# Designing a minibinder against ribonuclease VapC

The starting design is a helical minibinder of 94 residues that lays two of its helices against ribonuclease VapC from a Betaproteobacteria bacterium. Every structure and binding outcome here is a computational prediction, with nothing measured.

Target sequence: MPGELVVDSGFLIGLFDETDPLHSRCRDFLRDYRGRFLTTEAVLTEALALLSHVQQSRCLDWLGDAAQAGLLIVDREPVDFRAVEKLARKYADQPMDFADASVVLLAHRSGIREILTADRRDFAVYRISGRTRFIDILAGDQ

Starting design: SAVEELKKMAEKAAEEILKKEASPKEKQRLVKDAIVDIAKKAYELGLSEEEEKELEEIVADIFFKVLREIFGDGLDEEEVKKRLKSMLRVHLRV

A model of the two together, with the target as the first chain:
Amino acid sequence: MPGELVVDSGFLIGLFDETDPLHSRCRDFLRDYRGRFLTTEAVLTEALALLSHVQQSRCLDWLGDAAQAGLLIVDREPVDFRAVEKLARKYADQPMDFADASVVLLAHRSGIREILTADRRDFAVYRISGRTRFIDILAGDQ
Amino acid sequence: SAVEELKKMAEKAAEEILKKEASPKEKQRLVKDAIVDIAKKAYELGLSEEEEKELEEIVADIFFKVLREIFGDGLDEEEVKKRLKSMLRVHLRV
Repeated sequence: MPGELVVDSGFLIGLFDETDPLHSRCRDFLRDYRGRFLTTEAVLTEALALLSHVQQSRCLDWLGDAAQAGLLIVDREPVDFRAVEKLARKYADQPMDFADASVVLLAHRSGIREILTADRRDFAVYRISGRTRFIDILAGDQ
Repeated sequence: SAVEELKKMAEKAAEEILKKEASPKEKQRLVKDAIVDIAKKAYELGLSEEEEKELEEIVADIFFKVLREIFGDGLDEEEVKKRLKSMLRVHLRV
């Protein structure tokens, strides 16, 4: 098990929306995982916007506990808007939203390739740098 | 009771961690592992909300004493216990 993982909005939604097809998988993974989670404010904003009011409250409580426990790292680097535009242009055939771009850039800066995502098809196509691929953790790869 | 079983599990883990020939950093990691294992067992046992809150206090008390033994009396008890409770909740409340 890696000590640090990058998290996209799909994992957070899957964790807190009991009707999500990945809910059981996200919950079971979290129950065993002992490392830290890395994410971006863009991811958090997107996830919370897609959850119901009750789910948002539960998600925020969990995020607060994860932060208090030292298990959550939210990227504090200023957004490189030109890098985001370049990524969006590169992946025009697999449209990349702002949160997806923020995850790719976080992986590049941190050197962390392991990702918790619901967008397995998209992240199988995206590259961190050059030919460097994400490692999809929920796919049963670990 | 479920809470009493989990308390005994925590006490056993605490005792084993303190006896172990390991660095402070390794022992701190073992405390985290113990809390995760307790959260998993608590989920299997199916605690009420009240039992979960009771467990939080028990886990915080037991493992604060472990960390104080490892790192000394300079630890902020309130802040450390808050962190230990949050660590339990992260894995318990999903």

Binder helix 2 runs along the target's Arg31, Asp32 and Arg34, forming salt bridges with the last two. Helix 4 lies against the target's Trp62, Asp65, Ala66, Gln68, Ala69 and Leu71, and the binder's terminal Val94 rests on target Leu15, Arg27 and Leu30. Each design below mutates the best design so far and is compared with it.

## 1. M87K

The model suggests that M87K leaves affinity for the target lower than before. Met87, on binder helix 4, only grazes target Ala69, and lysine brushes Arg34, Ala69 and Leu71 without settling on any. Binder Arg83 also stops packing on Ala69. A positive charge between nonpolar side chains and an arginine may be poorly accommodated.

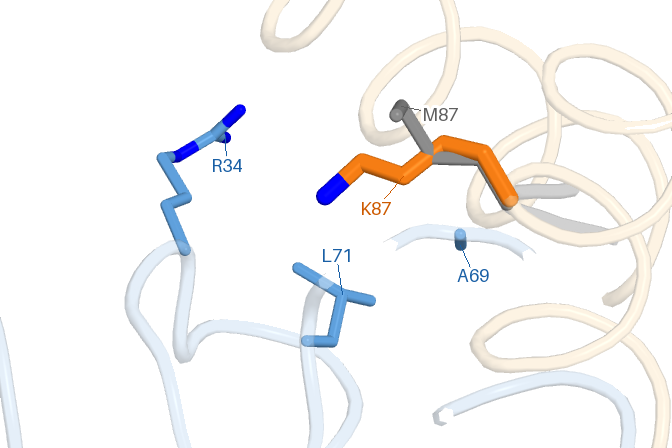
M87K beside target Arg34, Ala69 and Leu71, with the old side chain gray, the new one orange and target residues blue. Dashes in these pictures mark polar contacts in a single prediction; the text goes by what most predictions agree on, which may be fewer bonds.

## 2. R83L and R89N

Probably, R83L with R89N leaves the binder holding the target less tightly. On helix 4, Leu83 gives up the arginine's packing on target Ala69, while the short, neutral Asn89 loses the salt bridge to target Asp65. Binder Glu79 also drops its hydrogen bond to Gln68. The missing charge pair is a plausible cause, though neither mutation is tested alone.

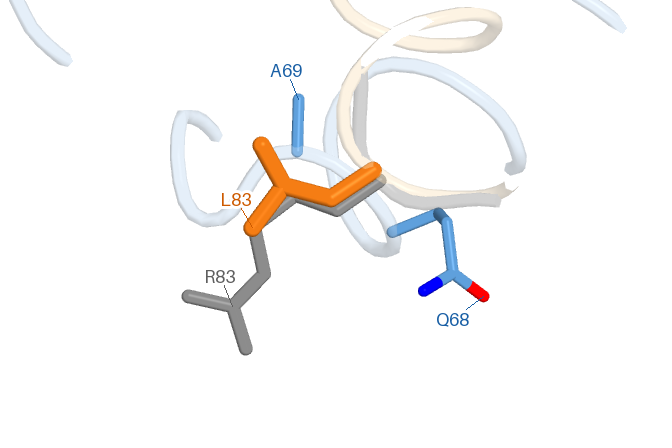
R83L beside target Gln68 and Ala69.

## 3. S86A

The predicted binding outcome for S86A is a wash. Removing this helix 4 hydroxyl costs a hydrogen bond to target Asp65, but alanine still packs on Asp65, Gln68 and Ala69, and binder His91 gains a backbone hydrogen bond to Arg31. A snug fit seems to matter more than the hydroxyl. Serine stays.

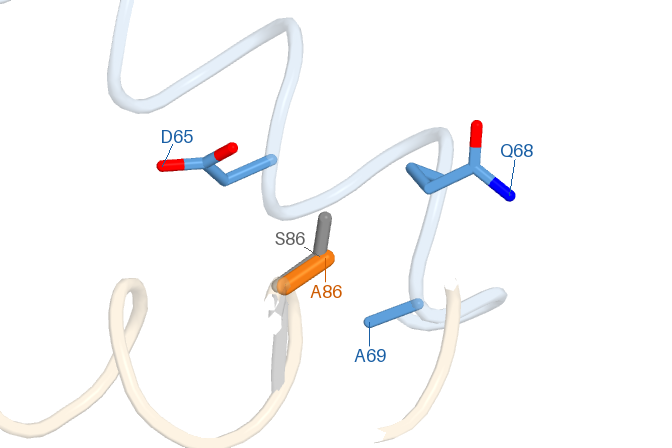
S86A beside target Asp65, Gln68 and Ala69.

## 4. H91V

With H91V, modelled binding deteriorates. His91, on binder helix 4, hydrogen-bonds to the backbone of target Tyr33, whereas valine merely packs on Arg31. A new hydrogen bond from binder Tyr43 to Arg31 does not make up the difference. Position 91 appears to need reach and a polar group.

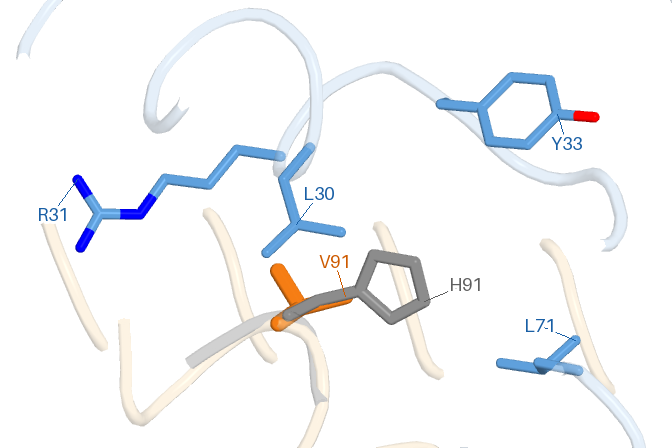
H91V among target Leu30, Arg31, Tyr33 and Leu71.

## 5. Y43R and R93Q

The design carrying Y43R and R93Q is predicted to fall far short of the best design so far. Arg43, on helix 2, packs on target Arg31 as tyrosine did, but brings like charges together, and binder Lys40 stops packing there. Position 93, in the binder's tail, makes only glancing contacts with either side chain. Repulsion is the likelier explanation, although the pair is not separated.

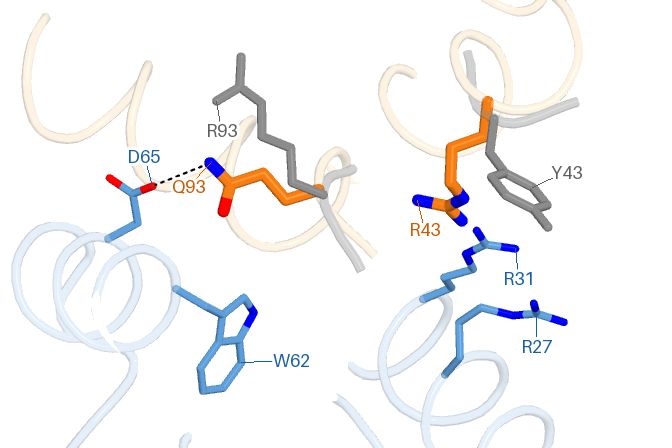
Y43R and R93Q with target Arg27, Arg31, Trp62 and Asp65.

## 6. K32H

The model suggests that K32H raises affinity. Lys32, on binder helix 2, hydrogen-bonds to the backbone of target Arg34; histidine instead packs on Arg34 and Leu71. A mostly neutral ring plausibly suits an arginine neighbor better than another positive charge does. The gain comes despite losing the hydrogen bond from binder Glu79 to Gln68, and K32H is carried forward.

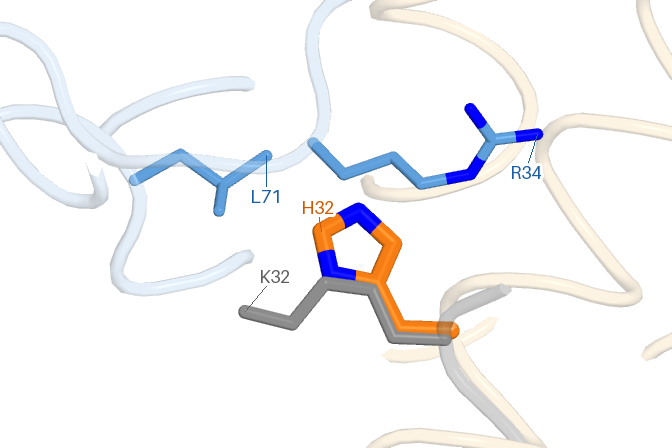
K32H beside target Arg34 and Leu71.

## 7. D33N and Y43H

Together, D33N and Y43H probably tighten binding. On helix 2, Asn33 trades a salt bridge with target Arg34 for a backbone hydrogen bond, while His43 keeps the packing on target Arg31 and adds a hydrogen bond to it. Binder Val94 loses its contact with Arg27. Neutral polar partners seem to serve these arginines well, though the credit cannot be divided. Both mutations are kept.

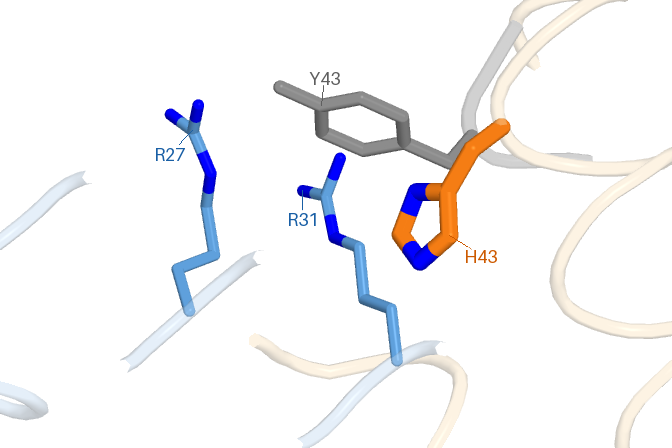
Y43H beside target Arg27 and Arg31.

## 8. E79Q and K82R

For E79Q with K82R, the computed result is essentially a tie. Both helix 4 positions loosen their hold on target Gln68: Gln79 lacks the hydrogen bond that glutamate makes in some models, and Arg82 only skims a residue that lysine packs on. These contacts appear to contribute little. Neither mutation is kept.

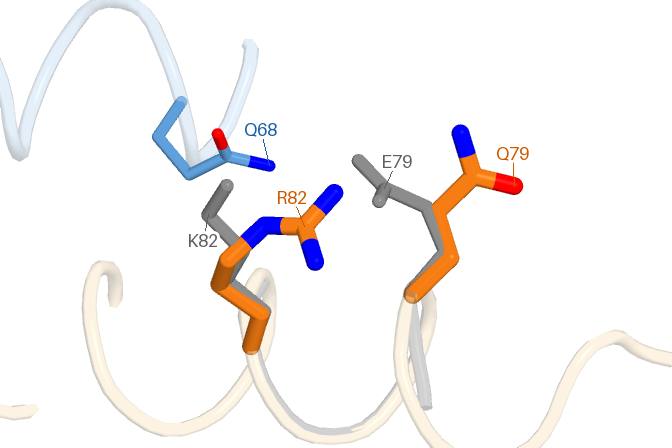
K82R and E79Q beside target Gln68.

## 9. V36R and V90I

Predicted binding deteriorates sharply with V36R and V90I. On helix 2, Arg36 adds contacts with target Arg31 and Asp32, but places its charge near Arg34, and binder Asp37 loses its salt bridge to that arginine. On helix 4, Ile90 keeps valine's contacts with target Trp62, Asp65 and Ala66 but loses Leu71. Repulsion, a poorer fit or both could be responsible.

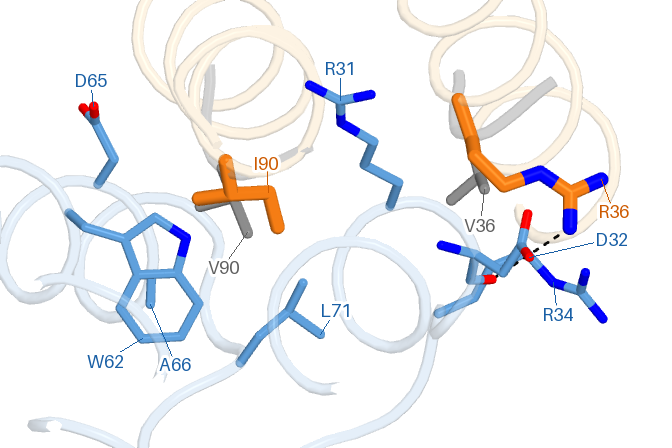
V90I and V36R among target Arg31, Asp32, Arg34, Trp62, Asp65, Ala66 and Leu71.

## 10. S23T and R83K

With S23T and R83K, the binder is expected to perform like the best design so far. Position 23, in a binder loop, has no lasting target contact either way. Lys83 still packs on target Ala69 but lacks arginine's hydrogen bond to its backbone, which seems dispensable. Neither mutation is adopted.

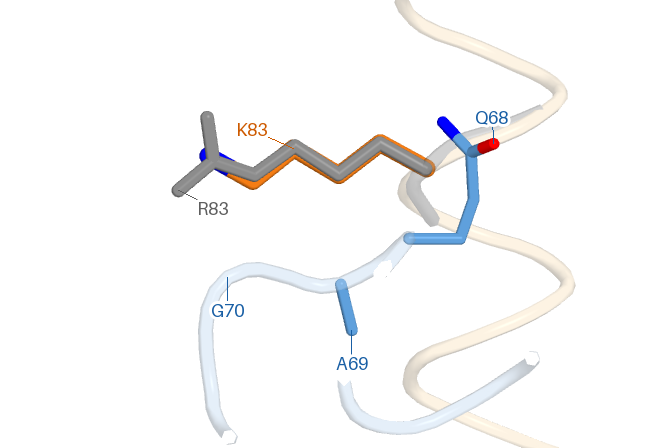
R83K beside target Gln68, Ala69 and Gly70.

## 11. H32V and R89H

The model suggests that H32V with R89H leaves affinity much lower. Val32 scarcely reaches target Arg34, giving up histidine's packing on Arg34 and Leu71 and its hydrogen bond to the Arg34 backbone. His89 still packs on target Asp65, but without the salt bridge. Both binder helices lose a hold at once, which may explain the size of the drop.

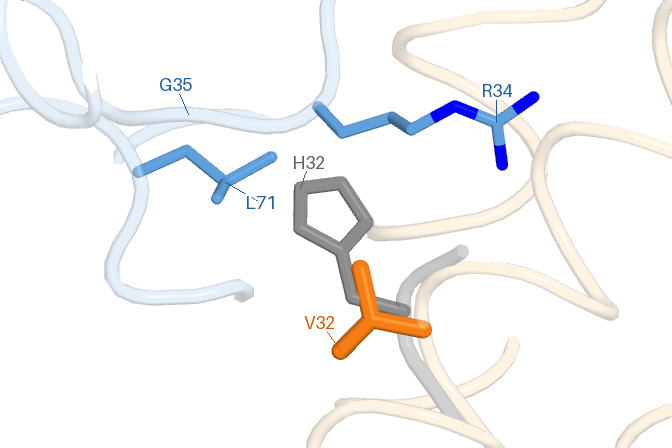
H32V beside target Arg34, Gly35 and Leu71.

## 12. E52K and H91Y

Probably, E52K with H91Y leaves the binder gripping the target more tightly. His91 at this stage hydrogen-bonds to the backbone of target Leu30; tyrosine bonds to the Tyr33 backbone and packs on Arg31, Tyr33 and Leu71. Binder His32 and Asn33 lose their hydrogen bonds with Arg34, and His32 leaves Leu71.

The larger ring may fill this site better. Position 52, on helix 3, makes no steady target contact, but an indirect effect of its charge reversal cannot be excluded. Both mutations are carried forward.

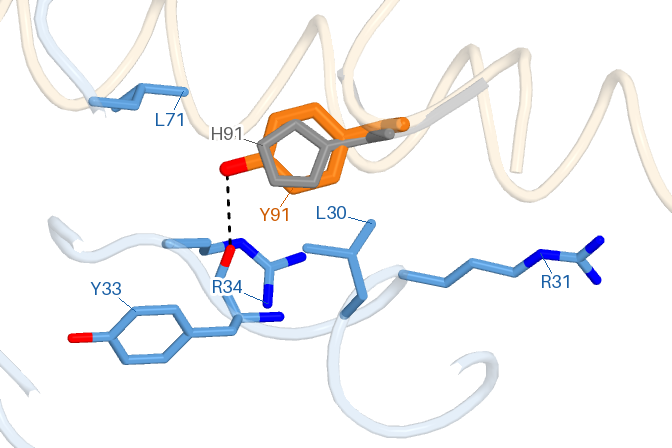
H91Y among target Leu30, Arg31, Tyr33, Arg34 and Leu71.

## 13. K82H and V90W

The predicted outcome for K82H with V90W is a large loss. His82 packs on target Gln68 as lysine does. Trp90 keeps valine's contacts and extends to target Leu30 and Phe37, but binder Ser86 loses its hydrogen bond to Asp65 and Tyr91 loses Leu71. Even with a new salt bridge from binder Arg93 to Asp65, the extra contacts do not pay, perhaps because the bulky indole crowds its neighbors.

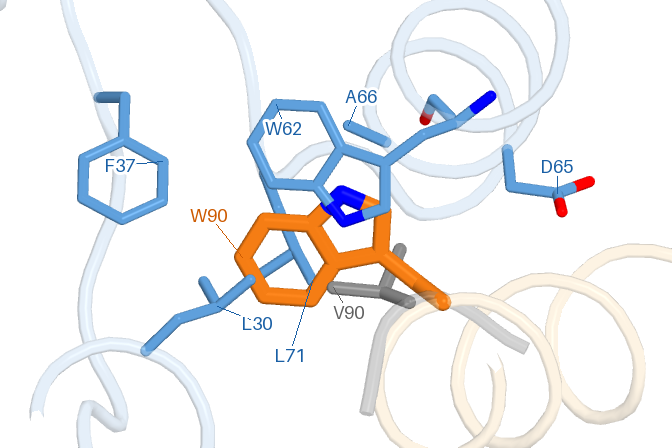
V90W among target Leu30, Phe37, Trp62, Asp65, Ala66 and Leu71.

## 14. R83A

With R83A, modelled binding persists about unchanged. Alanine loses both the packing on target Ala69 and the hydrogen bond to its backbone, while binder His32 regains its bond to the Arg34 backbone. Arg83 stays but looks unnecessary, which points toward R89N as the source of the loss in design 2.

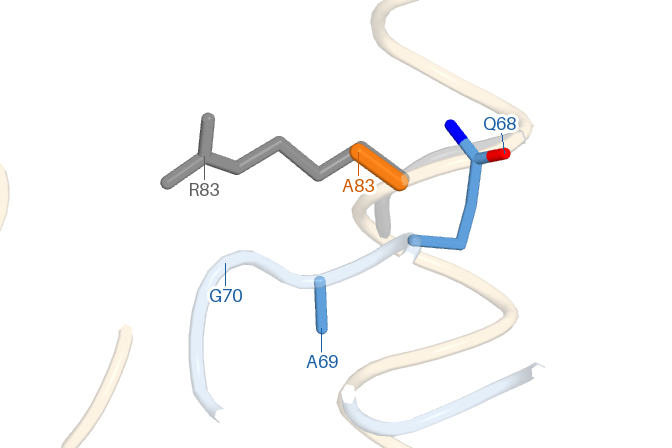
R83A beside target Gln68, Ala69 and Gly70.

## 15. D37W and R83T

The binder with D37W and R83T is predicted to match the best design so far. Trp37, on helix 2, gives up the salt bridge to target Arg34 and finds no steady replacement. Thr83 exchanges the contacts with target Ala69 for a hydrogen bond to Gln68. The salt bridge seems expendable, unless the two effects cancel. Neither mutation is kept.

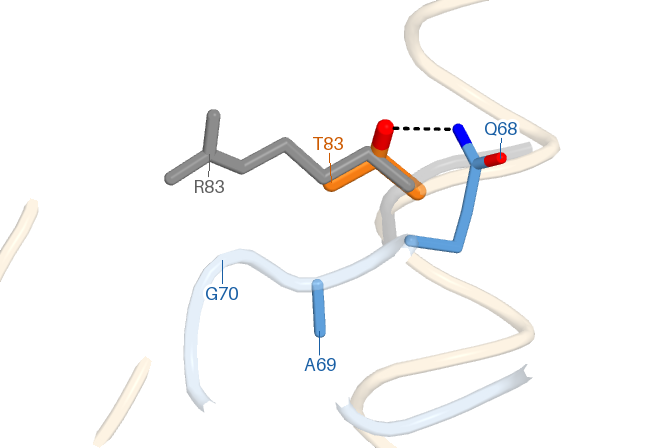
R83T beside target Gln68, Ala69 and Gly70.

## 16. S86A

The model suggests that S86A, now in a design containing Tyr91, leaves affinity where it was. The hydrogen bond to target Asp65 disappears and the packing on Asp65 and Gln68 remains. No new contact compensates this time, strengthening the inference that the hydroxyl is optional. Serine is retained.

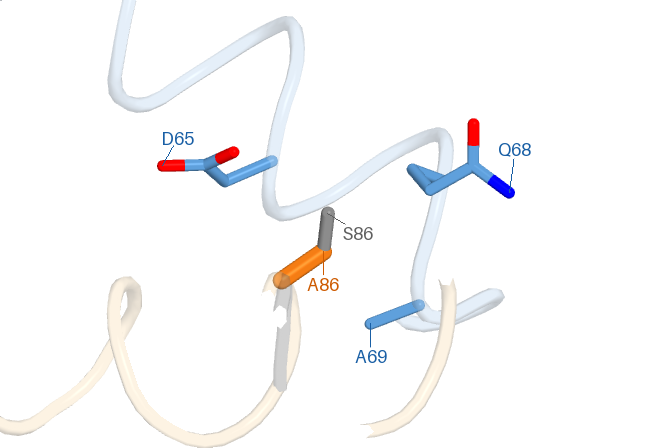
S86A with target Asp65, Gln68 and Ala69.

## 17. R83P

R83P probably leaves the binder holding the target about as tightly. Proline makes only faint contact with target Gln68 and Ala69, in place of arginine's packing and hydrogen bond. Proline usually disturbs helices, so its tolerance suggests that little depends on this part of helix 4. It is not adopted.

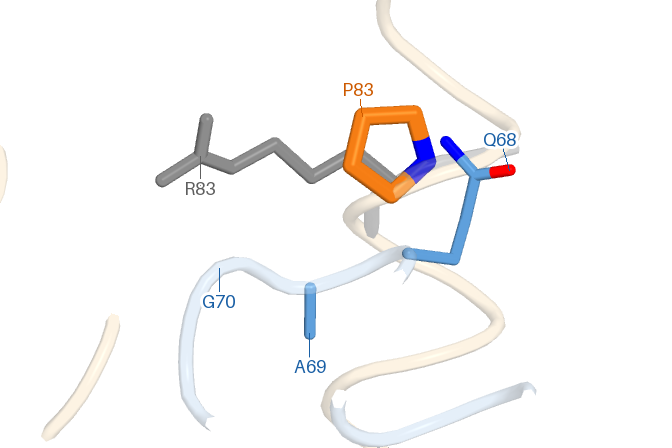
R83P beside target Gln68, Ala69 and Gly70.

## 18. R83W and V90L

The computed binding outcome for R83W with V90L is a loss. Trp83 preserves both of arginine's interactions with target Ala69. Leu90 keeps target Trp62 and Ala66 but loses Asp65 and Leu71, and binder His32 replaces Tyr91 against Leu71. Since position 83 tolerates so much, leucine's fit is the likelier cause.

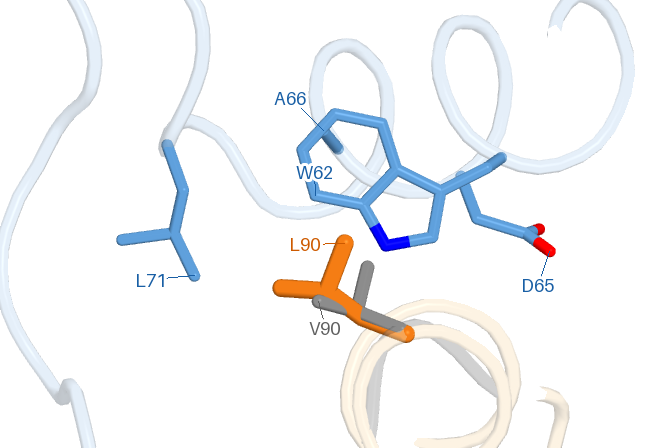
V90L among target Trp62, Asp65, Ala66 and Leu71.

## The best design

Design 12 is the best overall, carrying K32H, D33N, Y43H, E52K and H91Y. It is predicted to bind far better than the starting design, and its interface is modelled with confidence.

Final design: SAVEELKKMAEKAAEEILKKEASPKEKQRLVHNAIVDIAKKAHELGLSEEEKKELEEIVADIFFKVLREIFGDGLDEEEVKKRLKSMLRVYLRV

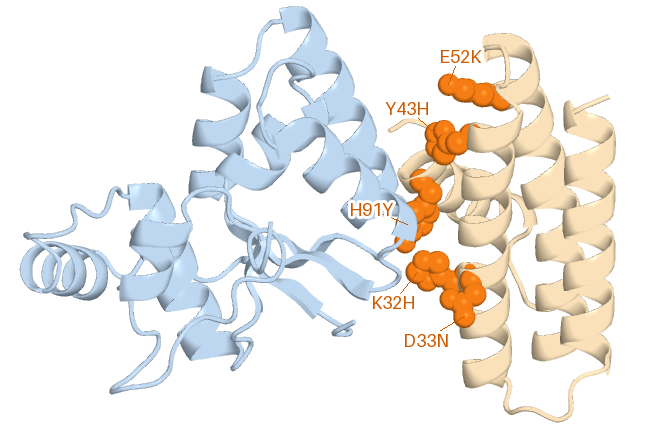
The whole final complex, with the target pale blue, the binder pale orange and side chains that differ from the start as orange spheres.

## What this target wants

On binder helix 4, the predictions favor a compact valine at 90, against target Trp62, Asp65, Ala66 and Leu71. Every design with a larger residue there fares worse, though each carries a second mutation. They favor a ring with a polar group at 91, ideally tyrosine, to reach the target's Tyr33 backbone, and arginine at 89 to pair with Asp65. Binder position 86 accepts serine or alanine, and methionine is preferred to lysine at 87. The terminal Val94, never varied, covers target Leu15, Leu30 and Trp62.

On helix 2, the predictions favor mostly neutral side chains facing the target's arginines: histidine at 32 and valine at 36 against Arg34, and histidine at 43 against Arg31. Binder Lys40, also never varied, pairs with target Asp32. Position 83 is permissive, and the contacts at 37, 79 and 82 appear secondary.

The changes to avoid, by these predictions, are added positive charge near target Arg31 or Arg34, extra bulk at binder position 90, valine at 32 or 91, and loss of the salt bridge from binder Arg89 to target Asp65.